The target is an MBL fold metallo-hydrolase from Streptomyces: MGGEYTEETYGEVTVLVGARRGAYPYANSLLVRGTDATLVVDPSLSLGDGAPPADAVLVSHAHEDHIAGLGSYDVPVHIHVGDLGPLRSRELMVAGFGYPPEEARAADRMLRDDFHVTGRPDALGFSDGTVFDLGGRTVTVVHLPGHTPGHSGFLIEPDGFLFVADMDLTSFGPFYGDARSDLADFEASMRRCGDIDARWYGTAHQKGVIEGHRSSGAGSPSTRRWSNGGRRHCWPS

The starting binder is a nanobody of 115 residues: EVQLVESGGGLVQTGDSLRLSCAASGSISSSYAMAWFRQAPGKQRELVARVYGRIGWEYADFAKVRFTISRDTAKQTVYLQMSSLRPEDTAVYYCAVDTGGRTYWGQGTQVTVSS

Computed backbone of the complex, before any changes:
């Protein structure tokens, strides 16, 4: 069942909270408006017939729950080059899971039938530091690999909102990924995320948006880590 | 079918500025990515800068301070403004259009920066 989401606003960033608070098979999407353009991030199953208009789509990584709503968008779609193949081709997405043949066939059916994945051959690749200027608001790509090779977050300014997508895997147990997952990359990405001082950290699933330590004003700048018992995280564990 | 024509290359001295232009023929929308790449002798072709539609852009590290990419959608033209040129910027510069499933390349324009 697709078709319903609720809206939560952080600065001028709108989180389209997926069904069951974004629990798989759903996810949270973003709607980011500037004076000149609008982006949607990670269009999920929950958008359904209510998918908002956009000038372009950004995808955090090439997993089915973050792209199930792509069929509503005939605008440019962008993803990190490390995940471009799987986004362009369902066959490559399935191959990336690394399953034996029977499981691969089952995954192919699931992608096609439950998530509407048909491949997006027109998708364009971005890299770390790519900027989308929406007019009075920018979205900057932050490459955060580990979950997938191309997994990326998006830093939205001036709001101070960092979308981290699937960085927090603790809610799902051990590192969930396909054959392309990498624990060392994930740990480095957690450190990078912790070095980014944001007011809000948007997650793709049930943890939702986590408030950070960044001041909302133009006070003394400081770099802060999200801390939990002395551990370094970009949000509490 | 898309055809790309670069212009503006030449021989310049260290410290000079140069503006490259690339005009696209055929029907392309402002939604396509347009880019500049370069290839020095004996090296692989490398990205210099890219624009995504009307709103996105990226630069290679060596280009971030000294080079600026821009486009004129009405003329279907992308520009590369290069400043503070150095001998290591000597290369053939290629224009590219990425349509999402295919990349079209220009024939290239030579930039040579002398000491």
């Amino acid at each position: 069942m697709g078709g319903e989401y609720t809206e939560e606003t952080y600065g001028e960033v709108t989180v389209l909270v997926g069904a069951r608070r974004g629990a798989y098979p759903y996810a949270n999407s973003l709607l980011v408006r500037g004076t000149d353009a609008t982006l949607v991030v990670d269009p999920s199953l929950s958008l359904g017939d209510g998918a908002p208009p956009a000038d372009a789509v950004l995808v955090s990584h090439a997993h089915e729950d973050h792209i199930a709503g792509l069929g509503s968008y005939d605008v440019p779609v962008h993803i990190h080059v490390g995940d471009l193949g799987p986004l362009r081709s369902r066959e490559l997405m399935v191959a990336g899971f690394g399953y034996p043949p029977e499981e691969a066939r089952a995954a192919d059916r699931m992608l096609r039938d439950d998530f509407h994945v048909t491949g997006r051959p027109d998708a364009l690749g971005f890299s770390d530091g790519t900027v989308f200027d929406l007019g009075g608001r920018t979205v900057t790509v932050v490459h955060l690999p580990g979950h997938t090779p191309g997994h990326s977050g998006f830093l939205i300014e001036p709001d101070g909102f960092l979308f981290v997508a699937d960085m927090d895997l603790t809610s799902f147990g051990p590192f969930y990924g396909d054959a392309r997952s990498d624990l060392a990359d994930f740990e480095a990405s957690m450190r990078r995320c912790g070095d980014i001082d944001a007011r809000w950290y948007g997650t793709a699933h049930q943890k939702g948006v986590i408030e950070g330590h960044r001041s909302s004003g133009a006070g003394s700048p400081s770099t802060r880590r999200w801390s939990n018992g002395g551990r370094r995280h970009c949000w509490p564990s | 079918e898309v055809q790309l024509v670069e212009s503006g290359g030449g021989l310049v001295q260290t410290g000079d500025s140069l503006r490259l232009s690339c005009a696209a023929s055929g029907s392309i929308s402002s939604s396509y990515a347009m880019a500049w790449f370069r290839q020095a002798p004996g090296k692989q072709r490398e990205l210099v800068a890219r624009v995504y539609g009307r709103i996105g852009w990226e630069y290679a590290d060596f280009a971030k301070v000294r080079f600026t990419i821009s486009r004129d959608t009405a003329k279907q033209t992308v520009y590369l403004q290069m400043s503070s040129l150095r001998p290591e910027d000597t290369a053939v510069y290629y224009c590219a259009v990425d349509t999402g499933g295919r990349t079209y390349w220009g024939q290239g324009t030579q930039v040579t920066v002398s000491s």

The site centers on the target's strand segments between Leu124 and Asp133, with Asp36, Asp55, Pro76 and the helical Arg88 around them. The binder's second complementarity-determining loop, CDR2, supplies most of the contacts, assisted by CDR1 and CDR3. Residues are numbered sequentially along each chain, not by an antibody scheme. Every structure and every effect on binding described here comes from computation rather than experiment. Each candidate is built from, and compared with, the best design so far, called the working design.

## Candidate 1: position 98

The first substitution is aspartate 98 to leucine, in CDR3, where the aspartate rests against the target's Leu124. Swapping in leucine is predicted to leave the nanobody a much weaker binder, and it is dropped. No reliable complex emerges, but with the target's Arg88 nearby, the lost negative charge may matter.

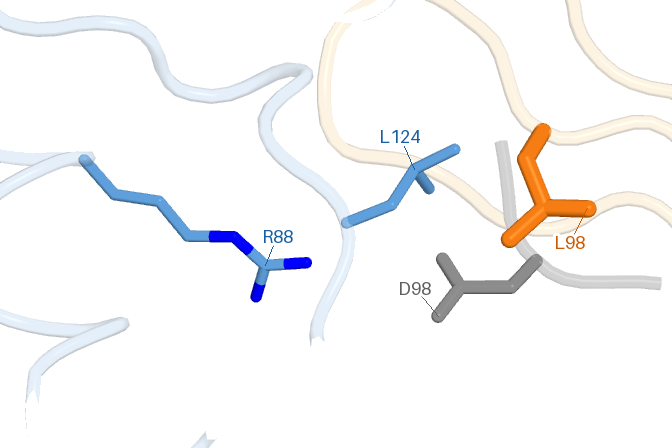
Aspartate 98 to leucine, with the old side chain gray, the new one orange, and target residues Arg88 and Leu124 blue. Each close-up shows one of several predicted models, with close polar atoms joined by dashes; the text goes by what most predictions agree on, which may be fewer bonds.

## Candidate 2: positions 55 and 57

This candidate changes isoleucine 55 to leucine and tryptophan 57 to valine, in CDR2. The isoleucine touches the target's Ala37 and Phe132, the tryptophan its Val131, and both form backbone hydrogen bonds with the target. The predicted effect is strongly unfavorable. No dependable binding mode remains to show which substitution is responsible.

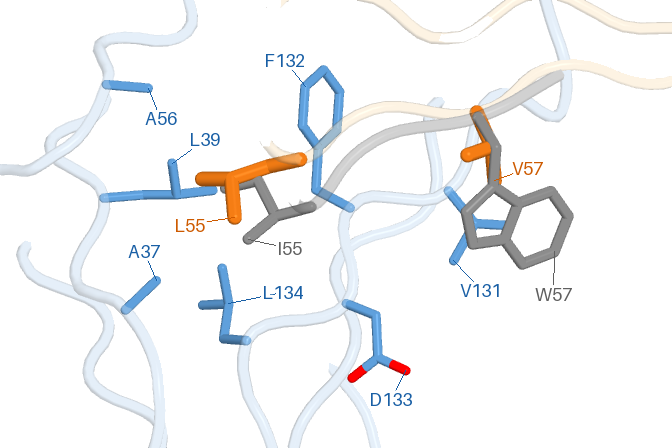
Isoleucine 55 to leucine and tryptophan 57 to valine, near target Ala37, Val131, Phe132 and Asp133.

## Candidate 3: positions 52 and 56

The next CDR2 pair is tyrosine 52 to leucine and glycine 56 to methionine. The tyrosine lies against the target's His78, Leu124, Gly125, Phe126 and Thr130, while the glycine grazes its Val131 and Phe132. Swap in both and predicted binding ends up far weaker. The binder's placement becomes uncertain, and the two effects cannot be separated.

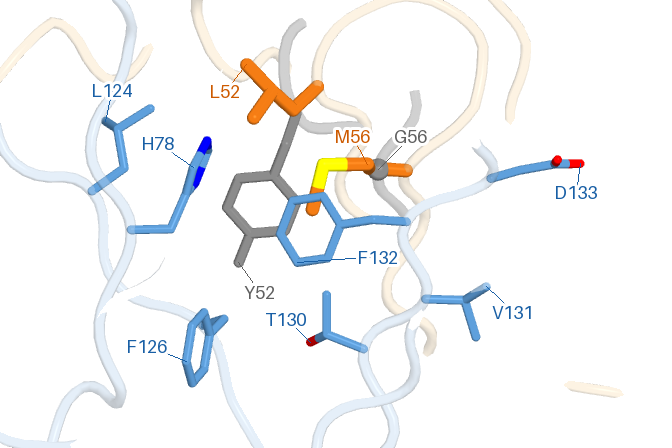
Tyrosine 52 to leucine and glycine 56 to methionine, overlaid on the earlier pose beside target His78, Phe126 and Phe132.

## Candidate 4: position 54

Changing arginine 54 to glutamate reverses a CDR2 charge. The arginine forms a salt bridge with the target's Asp55 and a hydrogen bond to its Asp36 backbone. Glutamate is expected to leave the nanobody about as good a binder, and arginine stays. The glutamate finds no steady partner, and the binder's Ala33 loses its contact with target Leu124. The salt bridge thus appears dispensable, perhaps because water competes for these charges.

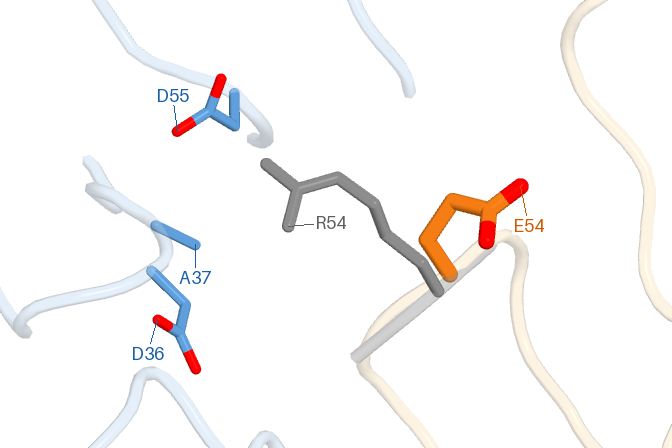
Arginine 54 to glutamate, with target Asp36, Ala37 and Asp55.

## Candidate 5: positions 52 and 55

Here the substitutions are tyrosine 52 to aspartate and isoleucine 55 to phenylalanine. The original residues cover the target surface around Phe126 and Phe132, respectively. The computed effect is highly unfavorable, with no credible complex. Burying a charge or crowding in a ring could each account for it.

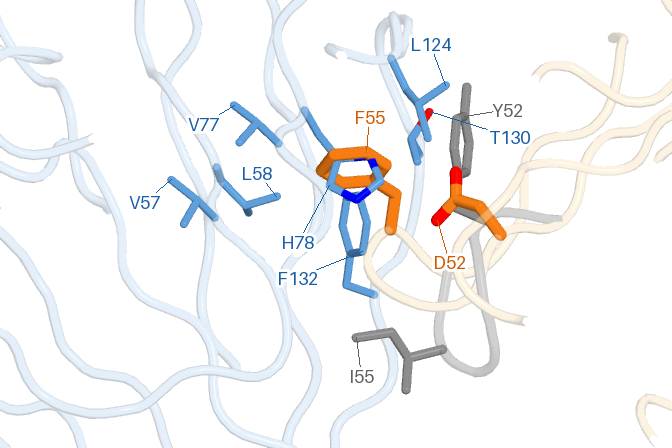
Tyrosine 52 to aspartate and isoleucine 55 to phenylalanine, overlaid on the earlier pose near target His78, Leu124 and Phe132.

## Candidate 6: position 100

The substitution is glycine 100 to threonine, in CDR3, where the glycine backbone hydrogen-bonds to the target's Arg88. Swap in threonine and the modelled binder ends up much weaker, without a well-defined position on the target. Glycine fits tight spaces and adopts unusual backbone angles, and either property may be needed here.

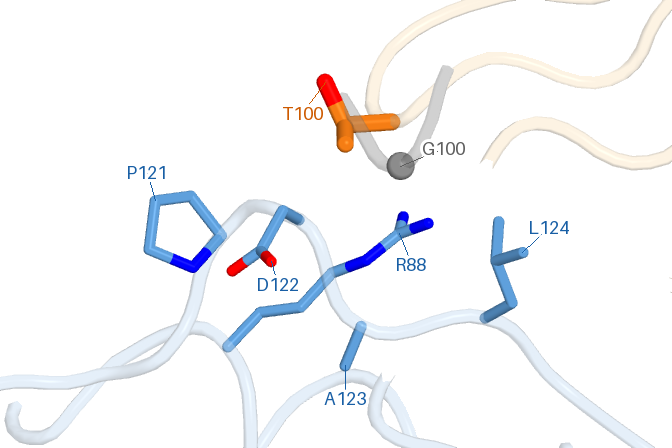
Glycine 100 to threonine, with target Arg88 and Pro121 through Leu124.

## Candidate 7: position 100 again

Changing glycine 100 to valine puts a nonpolar side chain at the same contact with target Arg88. This is predicted to leave a far weaker binder, again with no trustworthy complex. Valine and threonine both branch next to the backbone, so shape is a likelier obstacle than polarity.

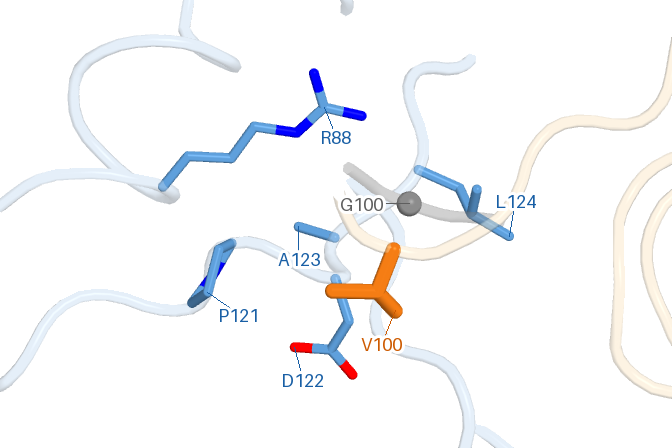
Glycine 100 to valine, overlaid on the earlier pose beside target Arg88 and Pro121 through Leu124.

## Candidate 8: position 33

In CDR1, the substitution is alanine 33 to serine, at a residue that rests on the target's Leu124. The predicted effect is strongly favorable, and this becomes the working design. The serine only brushes Leu124, but the binder's Ser31 gains a hydrogen bond to the backbone of target Asp122. The benefit may therefore be indirect, arising from how the loop settles.

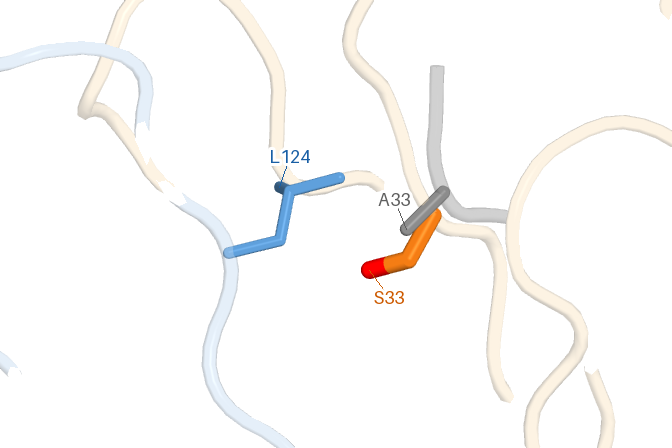
Alanine 33 to serine, with target Leu124.

## Candidate 9: position 57

This candidate changes tryptophan 57 to threonine. The tryptophan both leans on the target's Val131 and pairs with its backbone. Swap in threonine and computed binding ends up far weaker. The backbone bond survives, but the packing disappears, as do the hydrogen bonds from binder Ser31 and Arg54 to target Asp122 and Asp36. In this setting, the large ring may help steady the wider interface.

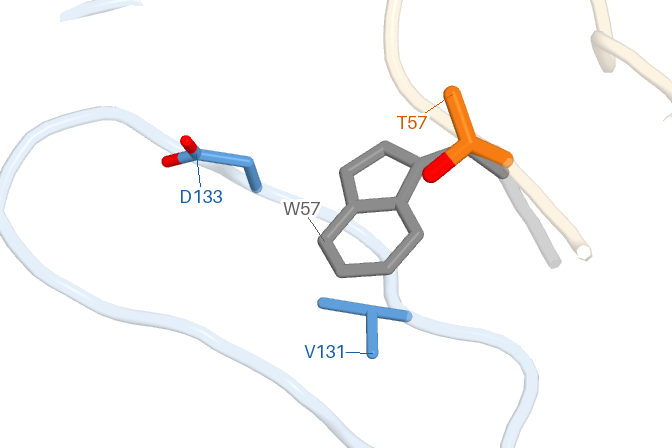
Tryptophan 57 to threonine, with target Val131 and Asp133.

## Candidate 10: positions 32 and 57

Tyrosine 32 to tryptophan, in CDR1, now accompanies tryptophan 57 to threonine. The tyrosine scarcely reaches the target's Leu124, while Trp57 lies on target Val131. Swapping in the pair is expected to leave a much weaker binder. No reliable arrangement is found, and a larger ring at 32 evidently does not compensate for the one removed at 57.

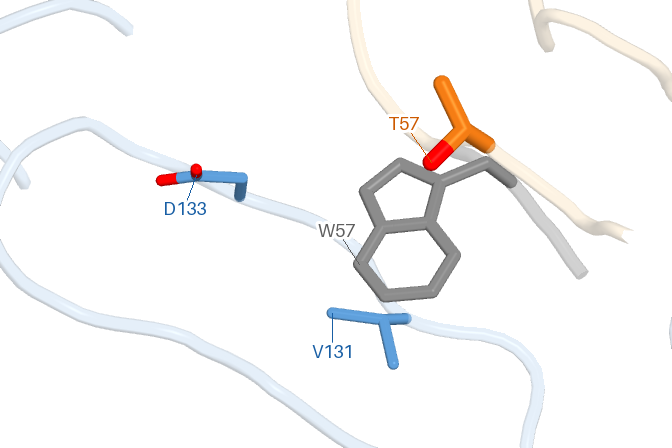
Tryptophan 57 to threonine, one of the two substitutions, beside target Val131 and Asp133.

## Candidate 11: position 98 again

Changing aspartate 98 to glutamate lengthens the side chain touching the target's Leu124 by one carbon. The predicted effect is favorable, and Glu98 joins Ser33 in the working design. Glutamate keeps the Leu124 contact and adds a salt bridge to target Arg88. It probably supplies both reach and charge, whereas aspartate is too short and leucine is uncharged.

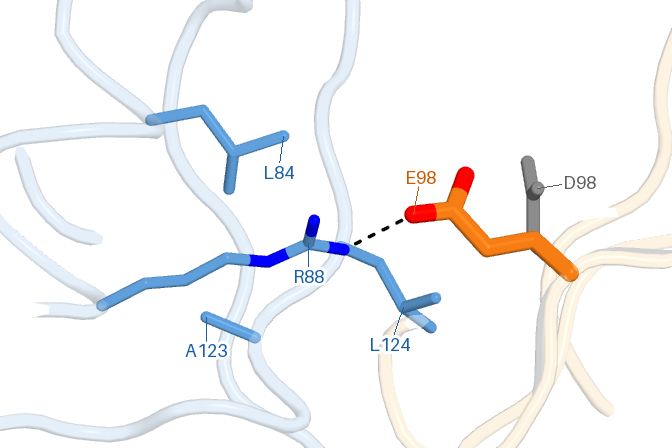
Aspartate 98 to glutamate, with target Leu84, Arg88, Ala123 and Leu124.

## Candidate 12: positions 31 and 57

The substitutions are serine 31 to isoleucine and tryptophan 57 to tyrosine. The CDR1 serine touches the target's Pro76 and bonds to its Asp122 backbone, and the tryptophan meets its Val131. Swap in both and predicted binding ends up much weaker, with no convincing complex. Loss of the serine hydroxyl is a plausible cause, but the smaller ring could also contribute.

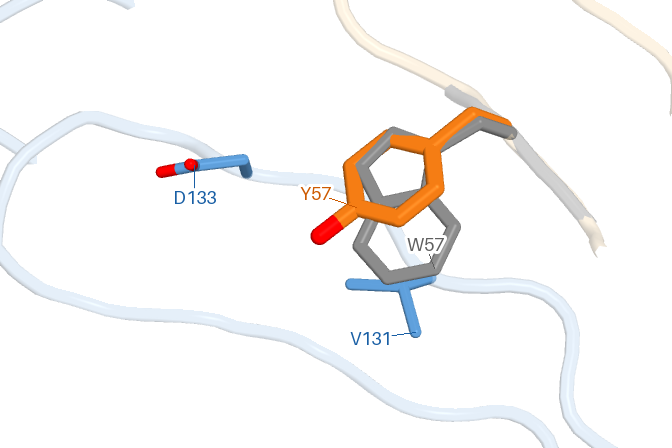
Tryptophan 57 to tyrosine, one of the two substitutions, with target Val131 and Asp133.

## Candidate 13: position 57 again

Tryptophan 57 to threonine, at the contact with target Val131, returns with Glu98 now in the binder. The swap is predicted to leave a far weaker binder. The threonine backbone pairs with target Asp133 instead of Val131, and the binder's Glu58 loses its hydrogen bond to target Thr130. This suggests that CDR2 has slipped along the target strand.

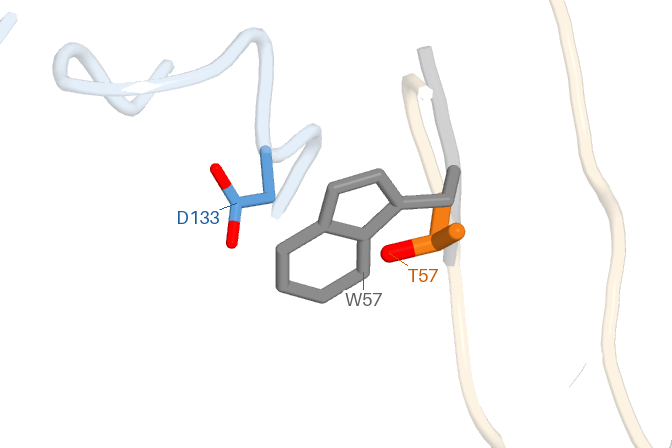
Tryptophan 57 to threonine beside target Asp133, with the old binder overlaid on the new pose.

## Candidate 14: position 101

The substitution is glycine 101 to arginine, in CDR3, where the glycine skims the target's Arg88, Pro121 and Asp122. The modelled effect is strongly unfavorable, and the binder cannot be placed with confidence. A large side chain may crowd or restrict the loop, possibly with added repulsion from Arg88.

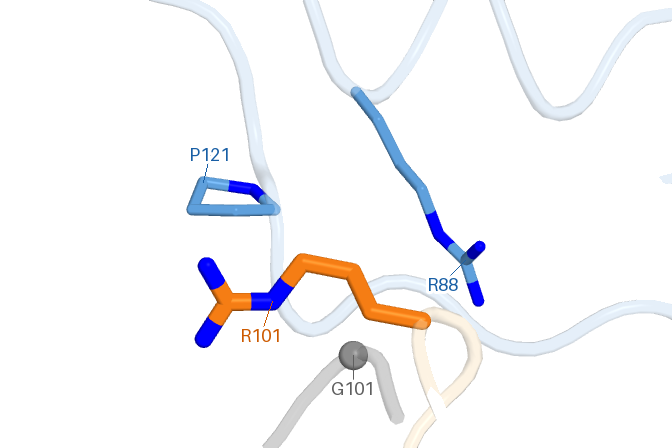
Glycine 101 to arginine, with target Arg88 and Pro121.

## Candidate 15: position 52

Tyrosine 52 to leucine now appears alone. The tyrosine contacts the target's His78, Gly125, Phe126 and Thr130 and hydrogen-bonds to the Gly125 backbone. Swap in leucine and predicted binding ends up much like that of the working design, which keeps tyrosine. Leucine touches target His78, Phe126 and Phe132, while binder Ile55 gains contact with target Leu39. New hydrophobic packing may offset the lost hydrogen bond. This casts suspicion on the methionine in candidate 3, although the backgrounds differ.

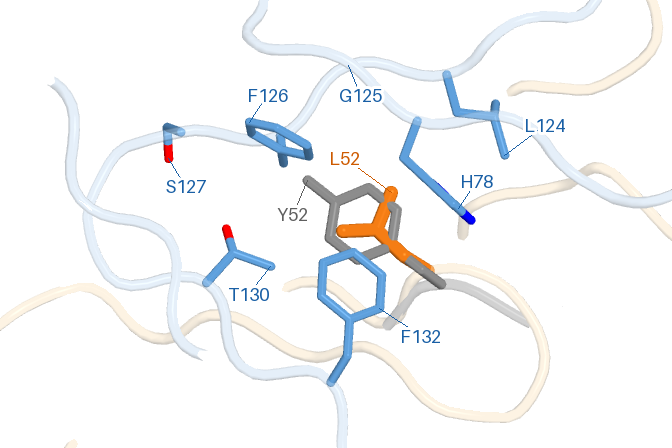
Tyrosine 52 to leucine, among target His78, Gly125, Phe126, Thr130 and Phe132.

## Candidate 16: positions 57 and 58

Tryptophan 57 to threonine is paired with glutamate 58 to threonine. In CDR2, the tryptophan lies on target Val131, and the glutamate hydrogen-bonds to target Ser127 and Thr130. The computed effect is favorable, and both substitutions enter the working design.

The binder's Thr57 keeps the backbone bond to Val131, its Thr58 touches and hydrogen-bonds to Thr130, and its Tyr52 regains contact with target Leu124. Because candidate 13 differs only at position 58, Thr58 accounts for the reversal, though it is untested beside tryptophan. Threonine favors extended backbones, so two in succession may hold the strand pairing in register.

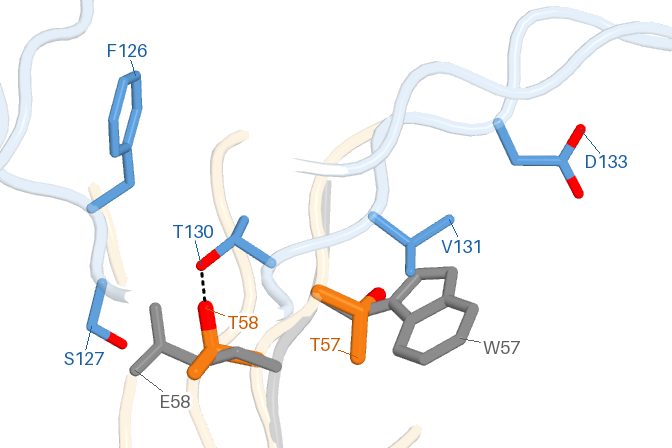
Tryptophan 57 to threonine and glutamate 58 to threonine, with target Ser127, Thr130, Val131 and Asp133.

## Candidate 17: position 101 again

Changing glycine 101 to leucine adds an uncharged side chain where the binder lightly touches target Arg88, Pro121 and Asp122. Swapping it in is expected to leave a much weaker binder, and no dependable complex emerges. Since arginine fares similarly, bulk or lost flexibility is a likelier explanation than charge.

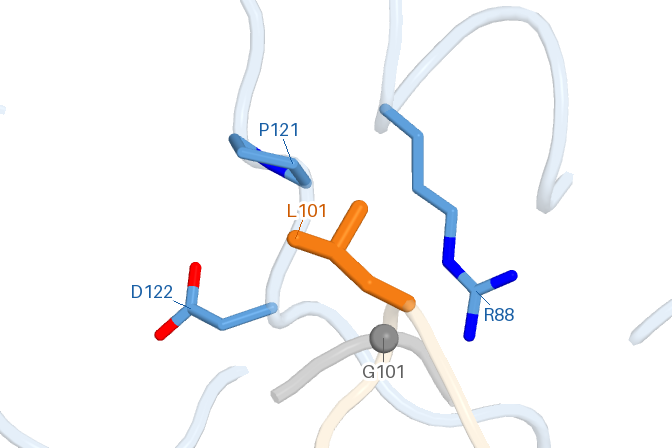
Glycine 101 to leucine, with target Arg88, Pro121 and Asp122.

## What the predictions favor

The best design overall is candidate 16: EVQLVESGGGLVQTGDSLRLSCAASGSISSSYSMAWFRQAPGKQRELVARVYGRIGTTYADFAKVRFTISRDTAKQTVYLQMSSLRPEDTAVYYCAVETGGRTYWGQGTQVTVSS

It carries alanine 33 to serine, tryptophan 57 to threonine, glutamate 58 to threonine and aspartate 98 to glutamate. Its interface is confidently modelled, and its predicted binding is far better than that of the starting nanobody.

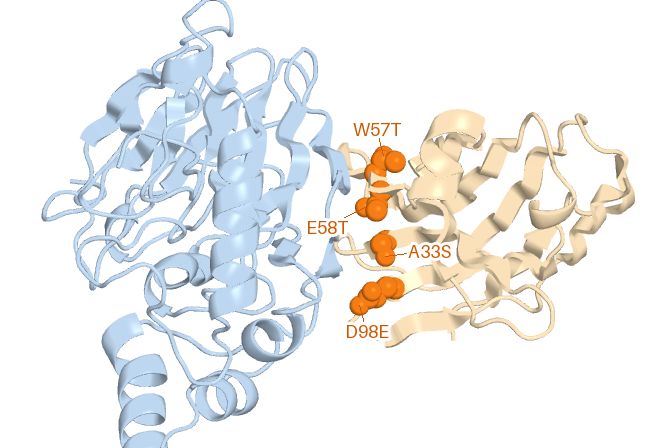
The final complex, with the target pale blue, the binder pale orange, and side chains that differ from the start as orange spheres.

The predictions favor a binder whose backbone at 55 and 57 pairs with the target's Asp133 and Val131. Hydrophobic packing supports this pairing, with isoleucine at binder position 55 and either tyrosine or leucine at 52. Threonine is favored at 57 only when threonine also occupies 58, facing target Thr130. In CDR1, small polar serines at 31 and 33 accompany a hydrogen bond to target Asp122. In CDR3, glutamate at 98 reaches target Arg88 while resting on Leu124. The charge at binder position 54 appears to matter little.

The changes to avoid, on these predictions, are replacing the binder's glycines at 100 and 101 with branched or bulky residues, trading the acid at 98 for a hydrophobic side chain, and shrinking position 57 while glutamate remains at 58.